# Mutations in a nanobody modelled against a Streptomyces YncE family protein

An exposed stretch of β-strands poses a twofold chemical problem: a binder must cover aliphatic and aromatic side chains while giving partners to the polar groups it shields from water. The site examined here, on a YncE family protein from Streptomyces (possibly a single domain of it), was built from such strands and their neighbouring loops. All structures and binding outcomes were predicted from modelled complexes, not measured.

Target sequence: MTPDGRRLYVTDQLGTVSVVDTATGKVTGGPIPVGWHPKDVAVSPDGRRAYVTGEGSDSLSVIDTSTNKVTDTIYVHQPTRIALTPDGRHAWITQFWGGLVWVIDF

Starting nanobody: QVQLVESGGGSAQPGGSLRLSCAVSGSDFIIEYAGWFRQAPGKQRELVARIIRRDNSINYADSVKGRFTISRDNGWNTVYLQSNSLKPEDSAVYYCNVIALLPSLPLVRNYWGQGTQVTVSS

Predicted structure:
Amino acid sequence: MTPDGRRLYVTDQLGTVSVVDTATGKVTGGPIPVGWHPKDVAVSPDGRRAYVTGEGSDSLSVIDTSTNKVTDTIYVHQPTRIALTPDGRHAWITQFWGGLVWVIDF
Amino acid sequence: QVQLVESGGGSAQPGGSLRLSCAVSGSDFIIEYAGWFRQAPGKQRELVARIIRRDNSINYADSVKGRFTISRDNGWNTVYLQSNSLKPEDSAVYYCNVIALLPSLPLVRNYWGQGTQVTVSS
Repeated sequence: MTPDGRRLYVTDQLGTVSVVDTATGKVTGGPIPVGWHPKDVAVSPDGRRAYVTGEGSDSLSVIDTSTNKVTDTIYVHQPTRIALTPDGRHAWITQFWGGLVWVIDF
Repeated sequence: QVQLVESGGGSAQPGGSLRLSCAVSGSDFIIEYAGWFRQAPGKQRELVARIIRRDNSINYADSVKGRFTISRDNGWNTVYLQSNSLKPEDSAVYYCNVIALLPSLPLVRNYWGQGTQVTVSS
């Protein structure tokens, strides 16, 4: 969810993200193609980026929230959950199996 | 910790070549990924080329396919980008990026170099 609470970025298992207006409940953006088998979405504290873990594609997709386009794809092996630091400069990402934590500096 | 130093940037004429190098140093790490990114003024940083240790896969941005080649030495101590048939659109700061497993922690973390400027005259 964006910091203003107005938009929600929602994954589906077909490899896309939809944008939902929280006031109306209607889809207002997407489908945004992302990595295969997306598992989690985090929105940056400033609301300018959304990050999507693609477990099946070994990817972290970076979405520009002003355009709803993927602008960067970062390699992360089998990512599942993502949490951003409060300043939005780092991501901590868990893996499916393996038990390692990945720390990504943007 | 891991340190990255890029070199080989500079000026080129259209159609020219530059070979970028990224020296990887430090102790107690295993490189899982090496890549080159670039950022032109006013543009977002974009992937140029990458190589993944796990499956030896190599990928290029469409804009550089057939012109640029990523490679590395056997020990992953140096990563290269051979940049041929250069165009003015290739002008940017080029950054080395590696992802390393740090066995003693343990965790996996990425590292960025400081960047090297490539300028192709128009």

Residues were numbered sequentially along each chain, without an antibody scheme. All mutations were in the binder, and its partner's residues are labelled "target". Each candidate was made from and compared with the best design so far, and its mutations were discarded unless stated otherwise.

## Leu101Gly

Leu101, in CDR3, rested against target Leu100. Grafting Leu101Gly onto the starting design loosened its predicted grip. No reliable pose emerged, but deleting the side chain presumably removed useful hydrophobic contact.

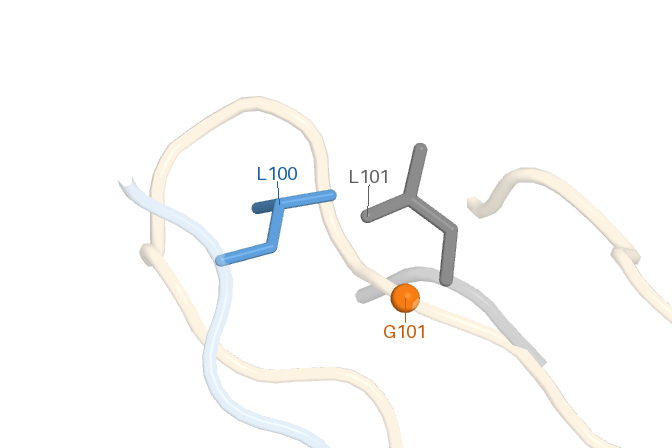
Leu101Gly beside target Leu100, with the old side chain gray, the new one orange and target residues blue, as in all close-ups. Throughout, dashed lines are the polar contacts of just the one model drawn; the text goes by what most predictions agree on, which may be fewer bonds.

## Arg54Tyr, Ile99Phe and Leu107Ile

Arg54, in CDR2, contacted target His77. In CDR3, Ile99 lay against target Tyr75 and Trp102, and Leu107 grazed target Val101 and Val103. The computed verdict on the three mutations was worse binding. Tyr54 found no stable partner, Phe99 met target Trp102 and Ile104, and Ile107 settled on target Val101. Lost contact around target Tyr75 and His77 may have outweighed the new packing.

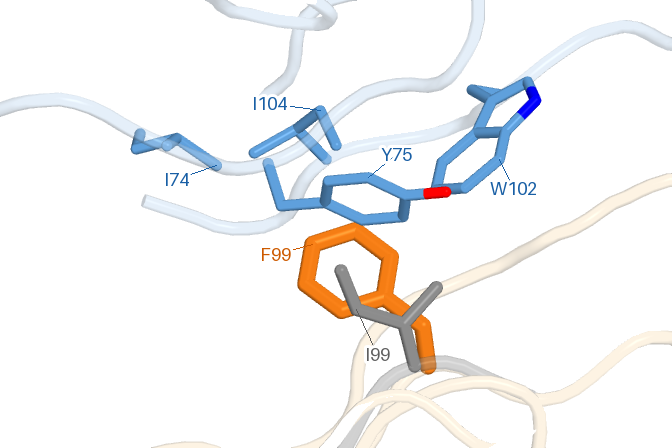
Ile99Phe with target Ile74, Tyr75, Trp102 and Ile104.

## Arg50Lys, Ile52Leu and Arg54Ser

Within CDR2, Arg50 brushed target Tyr75, Ile52 packed against it, and Arg54 met target His77. Modelling the replacements suggested poorer binding. None kept a persistent contact, so this part of the loop appeared to have disengaged, although no single mutation could be blamed.

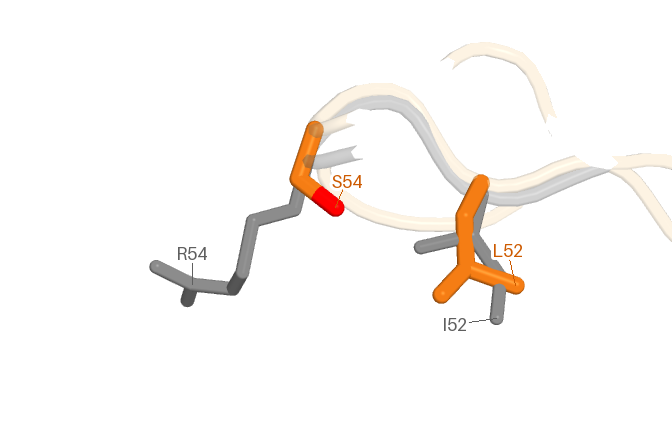
Arg54Ser and Ile52Leu, with the old binder superposed on the new pose and no target residue near enough to draw.

## Pro106Arg and Arg109Tyr

In CDR3, Pro106 touched target Leu100, while Arg109 lay on target Val103 and formed a salt bridge with target Asp105. Predicted affinity with this pair was compromised. Arg106 hydrogen-bonded to the backbone of target Gly98 and paired its own backbone with target Val101, and Arg50 bonded to the backbone of target Thr73. Tyr109 kept the valine contact but lost the salt bridge, which may have offset these gains.

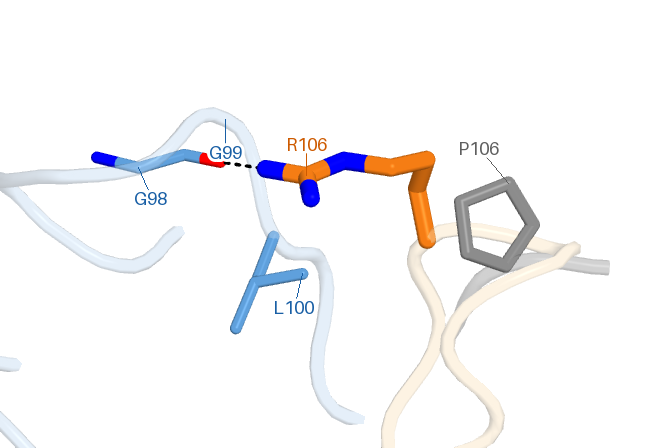
Pro106Arg with target Gly98, Gly99 and Leu100.

## Arg54Gln

Arg54 rested on target His77. Owing to Arg54Gln, the modelled complex weakened. Glutamine only skimmed target Tyr75 and His77, suggesting that a smaller side chain covered these rings poorly.

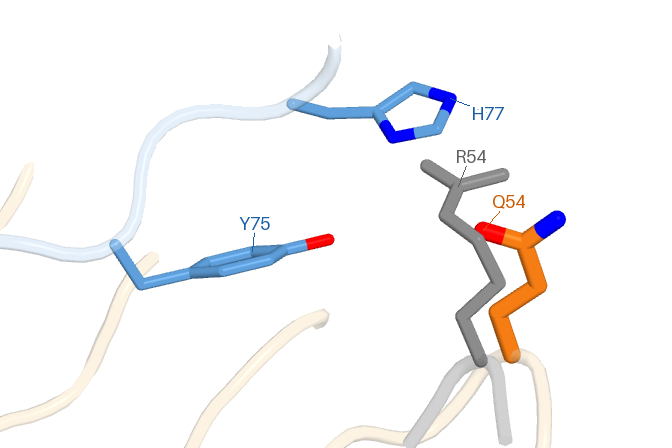
Arg54Gln with target Tyr75 and His77.

## Arg54Tyr, Ile99Phe and Pro106Arg

Arg54 contacted target His77, Ile99 target Tyr75 and Trp102, and Pro106 target Leu100. Grafting these mutations onto the starting design improved its predicted grip, and the candidate became the best design so far.

Tyr54 packed against target Tyr75, and Phe99 against target Trp102 and Ile104. Arg106 again bonded to the backbones of target Gly98 and Val101, plausibly helped by the backbone NH that proline lacks. Tyr33, in CDR1, gained contact with target Trp102 and a hydrogen bond to the backbone of target Tyr75. Arg50 bonded to the backbone of target Thr73, while Arg109 lost its salt bridge. Each mutation had already appeared in a poorer candidate, so the benefit apparently depended on the combination.

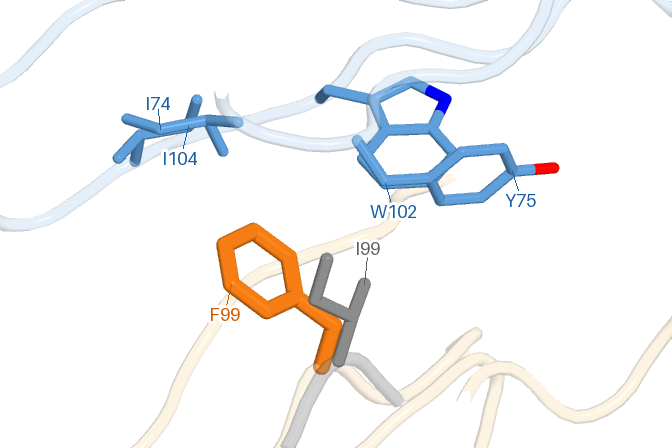
Ile99Phe with target Ile74, Tyr75, Trp102 and Ile104.

## Tyr33Trp and Tyr54Glu

Both tyrosines lay against target Tyr75, and Tyr33 also bonded to its backbone and touched target Trp102. The predicted verdict was worsened binding. Trp33 preserved the interactions with target Tyr75 but lost target Trp102, and Glu54 made only glancing contact. Reduced packing against the aromatic residues was a plausible cause.

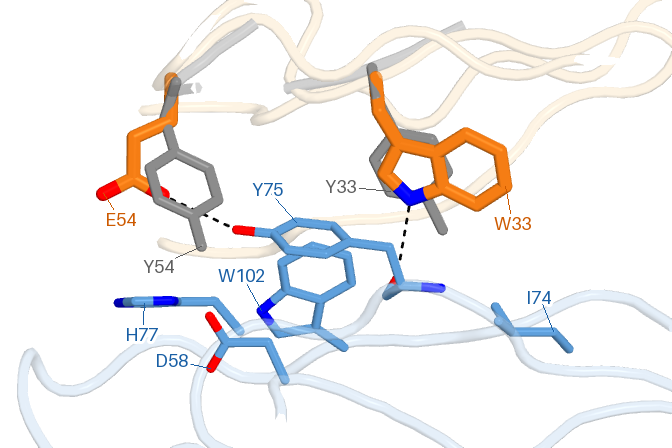
Tyr33Trp and Tyr54Glu with target Asp58, Ile74, Tyr75, His77 and Trp102.

## Phe99Tyr and Arg106Pro

Phe99 covered target Trp102 and Ile104, and Arg106 bonded to target Gly98 and Val101. Calculations on this pair suggested far poorer binding. Tyr99 kept the same partners, whereas Pro106 held none, and the hydrogen bonds from Tyr33 and Arg50 disappeared. This pointed toward the proline, although a cost from burying the new hydroxyl could not be excluded.

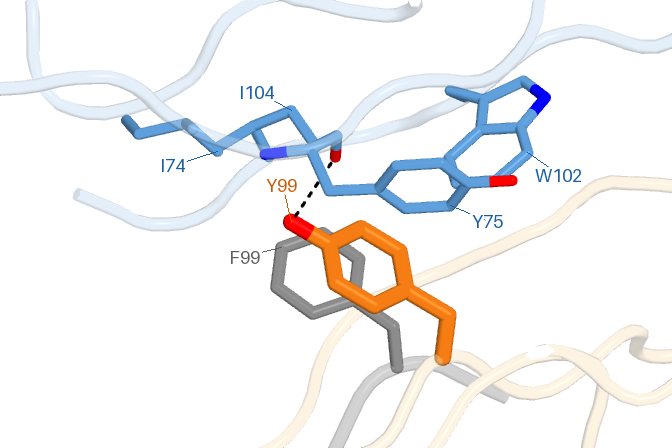
Phe99Tyr with target Ile74, Tyr75, Trp102 and Ile104.

## Tyr54Val, Arg106Leu and Asn110Met

Tyr54 met target Tyr75, Arg106 bonded to target Gly98 and Val101, and Asn110, in CDR3, bonded to the backbones of target Val103 and Asp105. Expected affinity fell with these mutations. Val54 lost contact. Leu106 and Met110 retained backbone pairing and packed on target Leu100 and Ile104, respectively, but the bonds to target Gly98 and Asp105 vanished, as did those from Tyr33 and Arg50. Hydrophobic contact seemingly did not repay these losses.

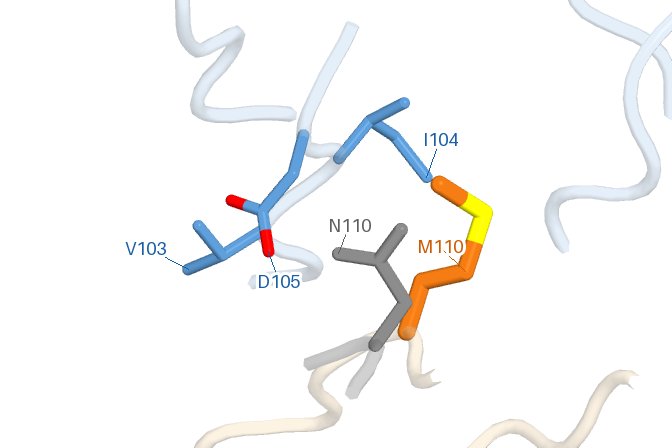
Asn110Met with target Val103, Ile104 and Asp105.

## Arg109Gly and Asn110Ala

Arg109 lay on target Val103, and Asn110 bonded to target Val103 and Asp105. Owing to these truncations, the predicted complex weakened greatly. No dependable pose was obtained; lost side-chain contacts and glycine's flexibility may both have unsettled the strand pairing.

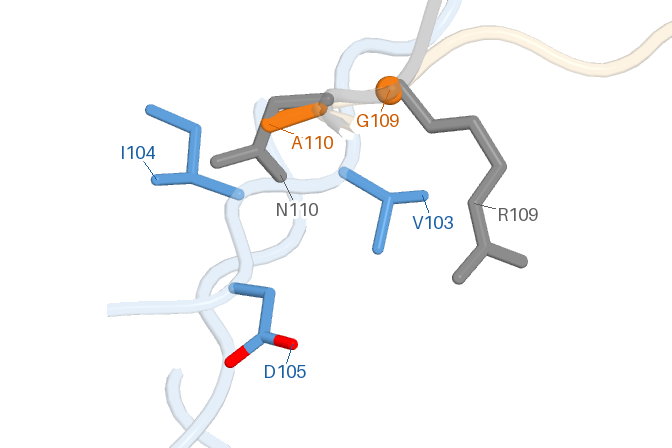
Asn110Ala and Arg109Gly, superposed on the earlier design's pose, with target Val103, Ile104 and Asp105.

## Tyr33Met, Phe99Asn and Leu101Ile

Tyr33 engaged target Tyr75 and Trp102, Phe99 target Trp102 and Ile104, and Leu101 target Leu100. Grafting the three mutations onto the best design so far greatly loosened its modelled grip. The pose was uncertain, but removing two aromatic rings and placing a polar amide by a hydrophobic patch were likely contributors.

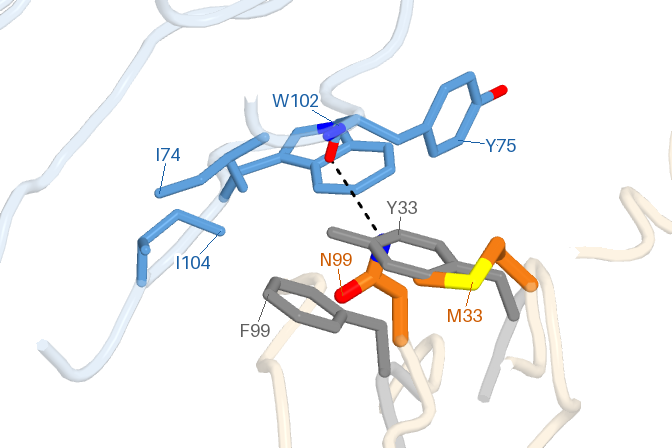
Phe99Asn and Tyr33Met with target Ile74, Tyr75, Trp102 and Ile104.

## Phe99Leu, Arg106Ser and Leu107Phe

Phe99 packed against target Trp102 and Ile104, Arg106 bonded to target Gly98 and Val101, and Leu107 covered target Val101 and Val103. The computed verdict was much worse binding. Without a trustworthy pose, the contacts could not explain the result.

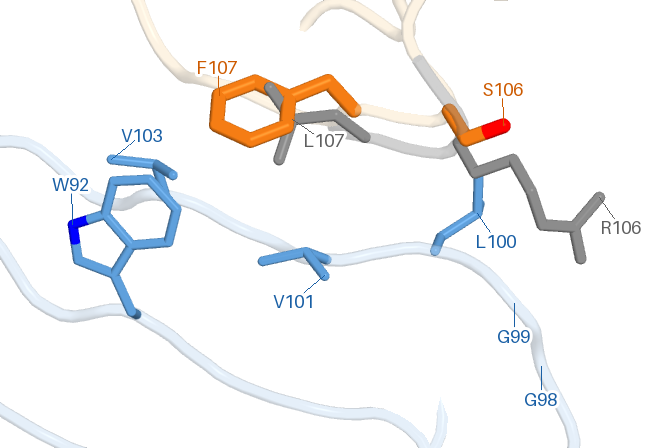
Leu107Phe and Arg106Ser with target Trp92, Gly98, Gly99, Leu100, Val101 and Val103.

## Leu107Gly

Leu107 sat on target Val101 and Val103. Modelling Leu107Gly suggested far poorer binding. Glycine scarcely reached target Leu100 and Val101, and Tyr33 lost its hydrogen bond and its contact with target Trp102. A hydrophobic side chain here probably helped seat the wider interface.

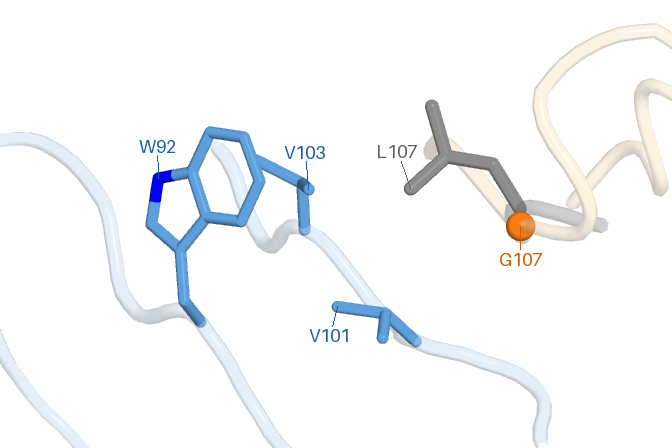
Leu107Gly with target Trp92, Val101 and Val103.

## Ile31Val and Pro103Ile

Neither Ile31 in CDR1 nor Pro103 in CDR3 had a lasting target contact. Predicted affinity was compromised by the pair. The replacements also stayed clear of the target, yet Arg106 lost its pairing with target Val101 and Arg109 left target Val103. An indirect change in loop shape was possible.

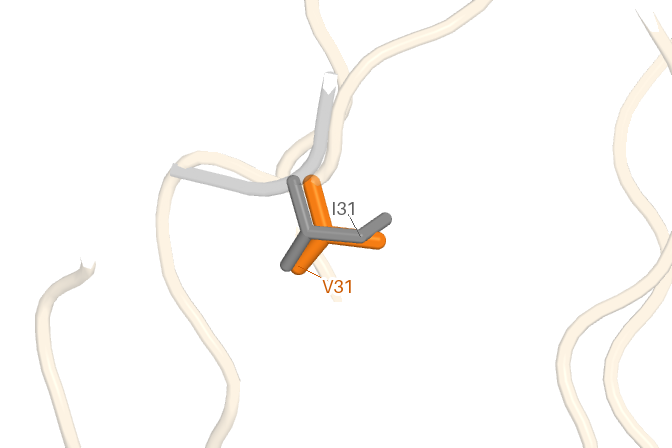
Ile31Val, with no target residue near enough to draw.

## Leu107Ile and Asn110Arg

Leu107 covered target Val101 and Val103, and Asn110 bonded to target Val103 and Asp105. Owing to these mutations, the modelled complex strengthened, and both were carried forward.

Ile107 packed against target Trp92 and Val103. Arg110 bonded to the backbone of target Asp105 but no longer paired with target Val103. Tyr54 moved onto target His77, while Tyr33 and Arg50 lost their hydrogen bonds. Better hydrophobic fit and added positive charge near the aspartate may have contributed, but neither was isolated.

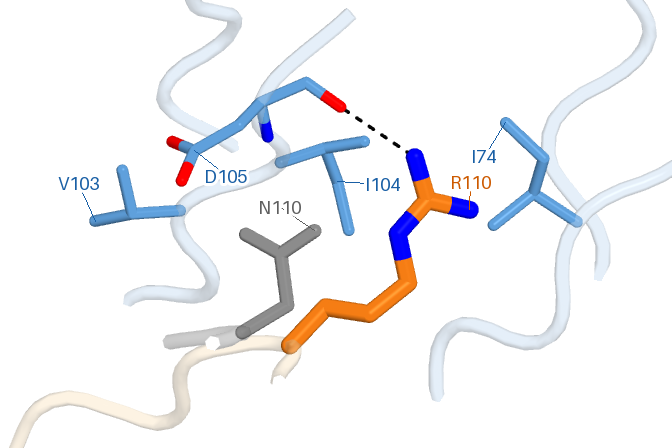
Asn110Arg with target Ile74, Val103, Ile104 and Asp105.

## Tyr33Asn

Tyr33 lay against target Tyr75. Grafting Tyr33Asn onto the best design so far loosened its expected grip. Asn33 still touched that tyrosine, now joined by Arg50, but a small amide probably covered the ring less effectively.

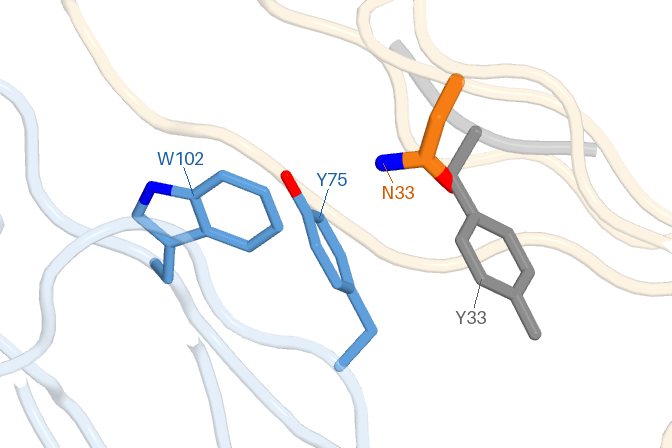
Tyr33Asn with target Tyr75 and Trp102.

## Ile52Phe, Phe99Leu and Arg106Lys

Ile52 contacted target Tyr75, Phe99 target Trp102 and Ile104, and Arg106 target Gly98, Leu100 and Val101. The predicted verdict was much worse binding. No reliable pose revealed why, although the earlier candidate combining Phe99Leu with loss of Arg106 had fared similarly.

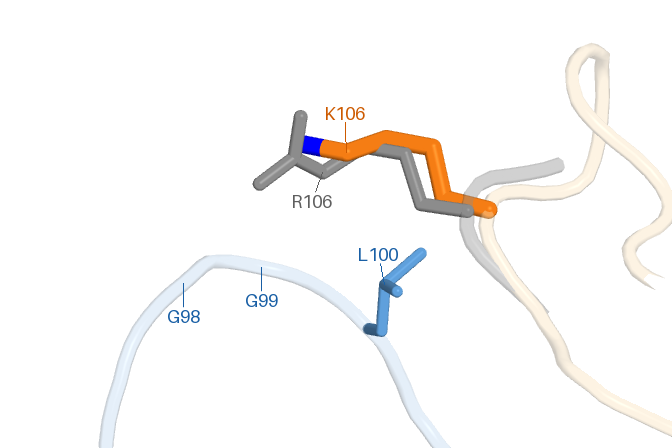
Arg106Lys with target Gly98, Gly99 and Leu100.

## Tyr33Ser and Tyr54Phe

Tyr33 rested on target Tyr75, and Tyr54 on target His77. Calculations suggested poorer binding for this pair. Both replacements kept their partners, and Arg50 again reached target Tyr75. The resemblance to Tyr33Asn implicated loss of the ring at position 33, without clearing Tyr54Phe.

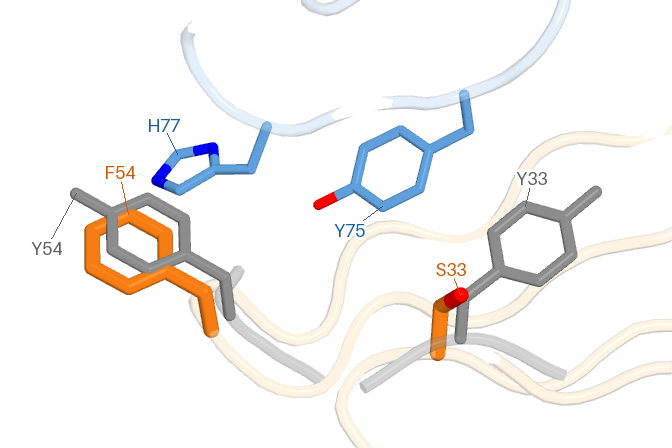
Tyr33Ser and Tyr54Phe with target Tyr75 and His77.

## Arg109Phe

Arg109 lay on target Val103 and, in this background, again formed a salt bridge with target Asp105. Predicted affinity improved with Arg109Phe, which was retained. Phe109 packed on the valine while Arg110 took over the salt bridge. The neighbouring arginine probably freed position 109 for hydrophobic packing, an advantage that the earlier Arg109Tyr candidate had lacked.

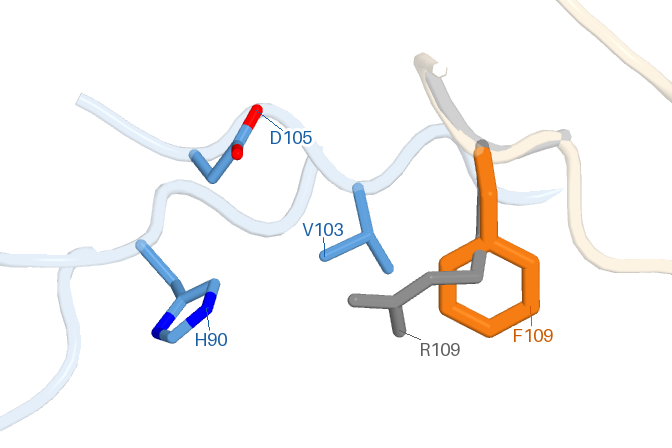
Arg109Phe with target His90, Val103 and Asp105.

## Final design and preferences of the site

The best design overall carried Arg54Tyr, Ile99Phe, Pro106Arg, Leu107Ile, Arg109Phe and Asn110Arg. It was predicted to bind far better than the starting nanobody, with a confidently modelled interface.

Final sequence: QVQLVESGGGSAQPGGSLRLSCAVSGSDFIIEYAGWFRQAPGKQRELVARIIRYDNSINYADSVKGRFTISRDNGWNTVYLQSNSLKPEDSAVYYCNVFALLPSLRIVFRYWGQGTQVTVSS

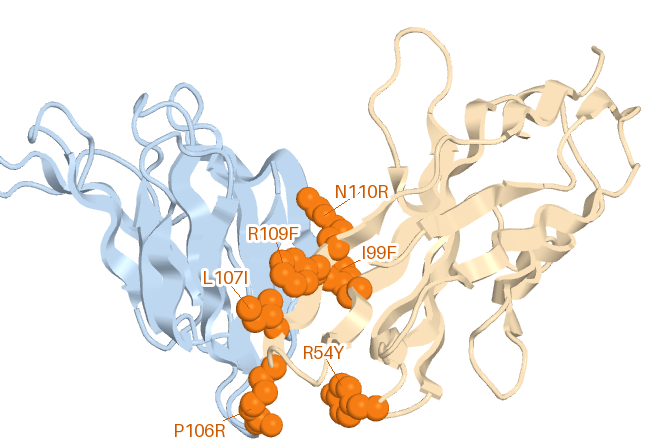
The final complex, with the target pale blue, the binder pale orange and side chains differing from the start as orange spheres.

The predictions favored a CDR3 that paired with the target's strand, through the backbone of Arg106 with target Val101 and that of the unmutated Val108 with target Val101 and Val103. Arginines flanked this segment, with Arg106 bonding to target Gly98 and Arg110 pairing with target Asp105.

Around it, the models favored large hydrophobic or aromatic side chains: Phe99 on target Trp102 and Ile104, Leu101 on target Leu100, Ile107 on target Trp92 and Val103, and Phe109 on target Val103. Tyr33 and Ile52 covered target Tyr75, and Tyr54 covered target His77. Several of these preferences rested only on combined mutations.

Single mutations argued against glycine at binder positions 101 and 107 and against small amides at 33 and 54. Combined mutations cautioned against replacing Phe99 or Arg106, truncating 109 and 110 together, or placing an aromatic residue at 109 without another partner for target Asp105.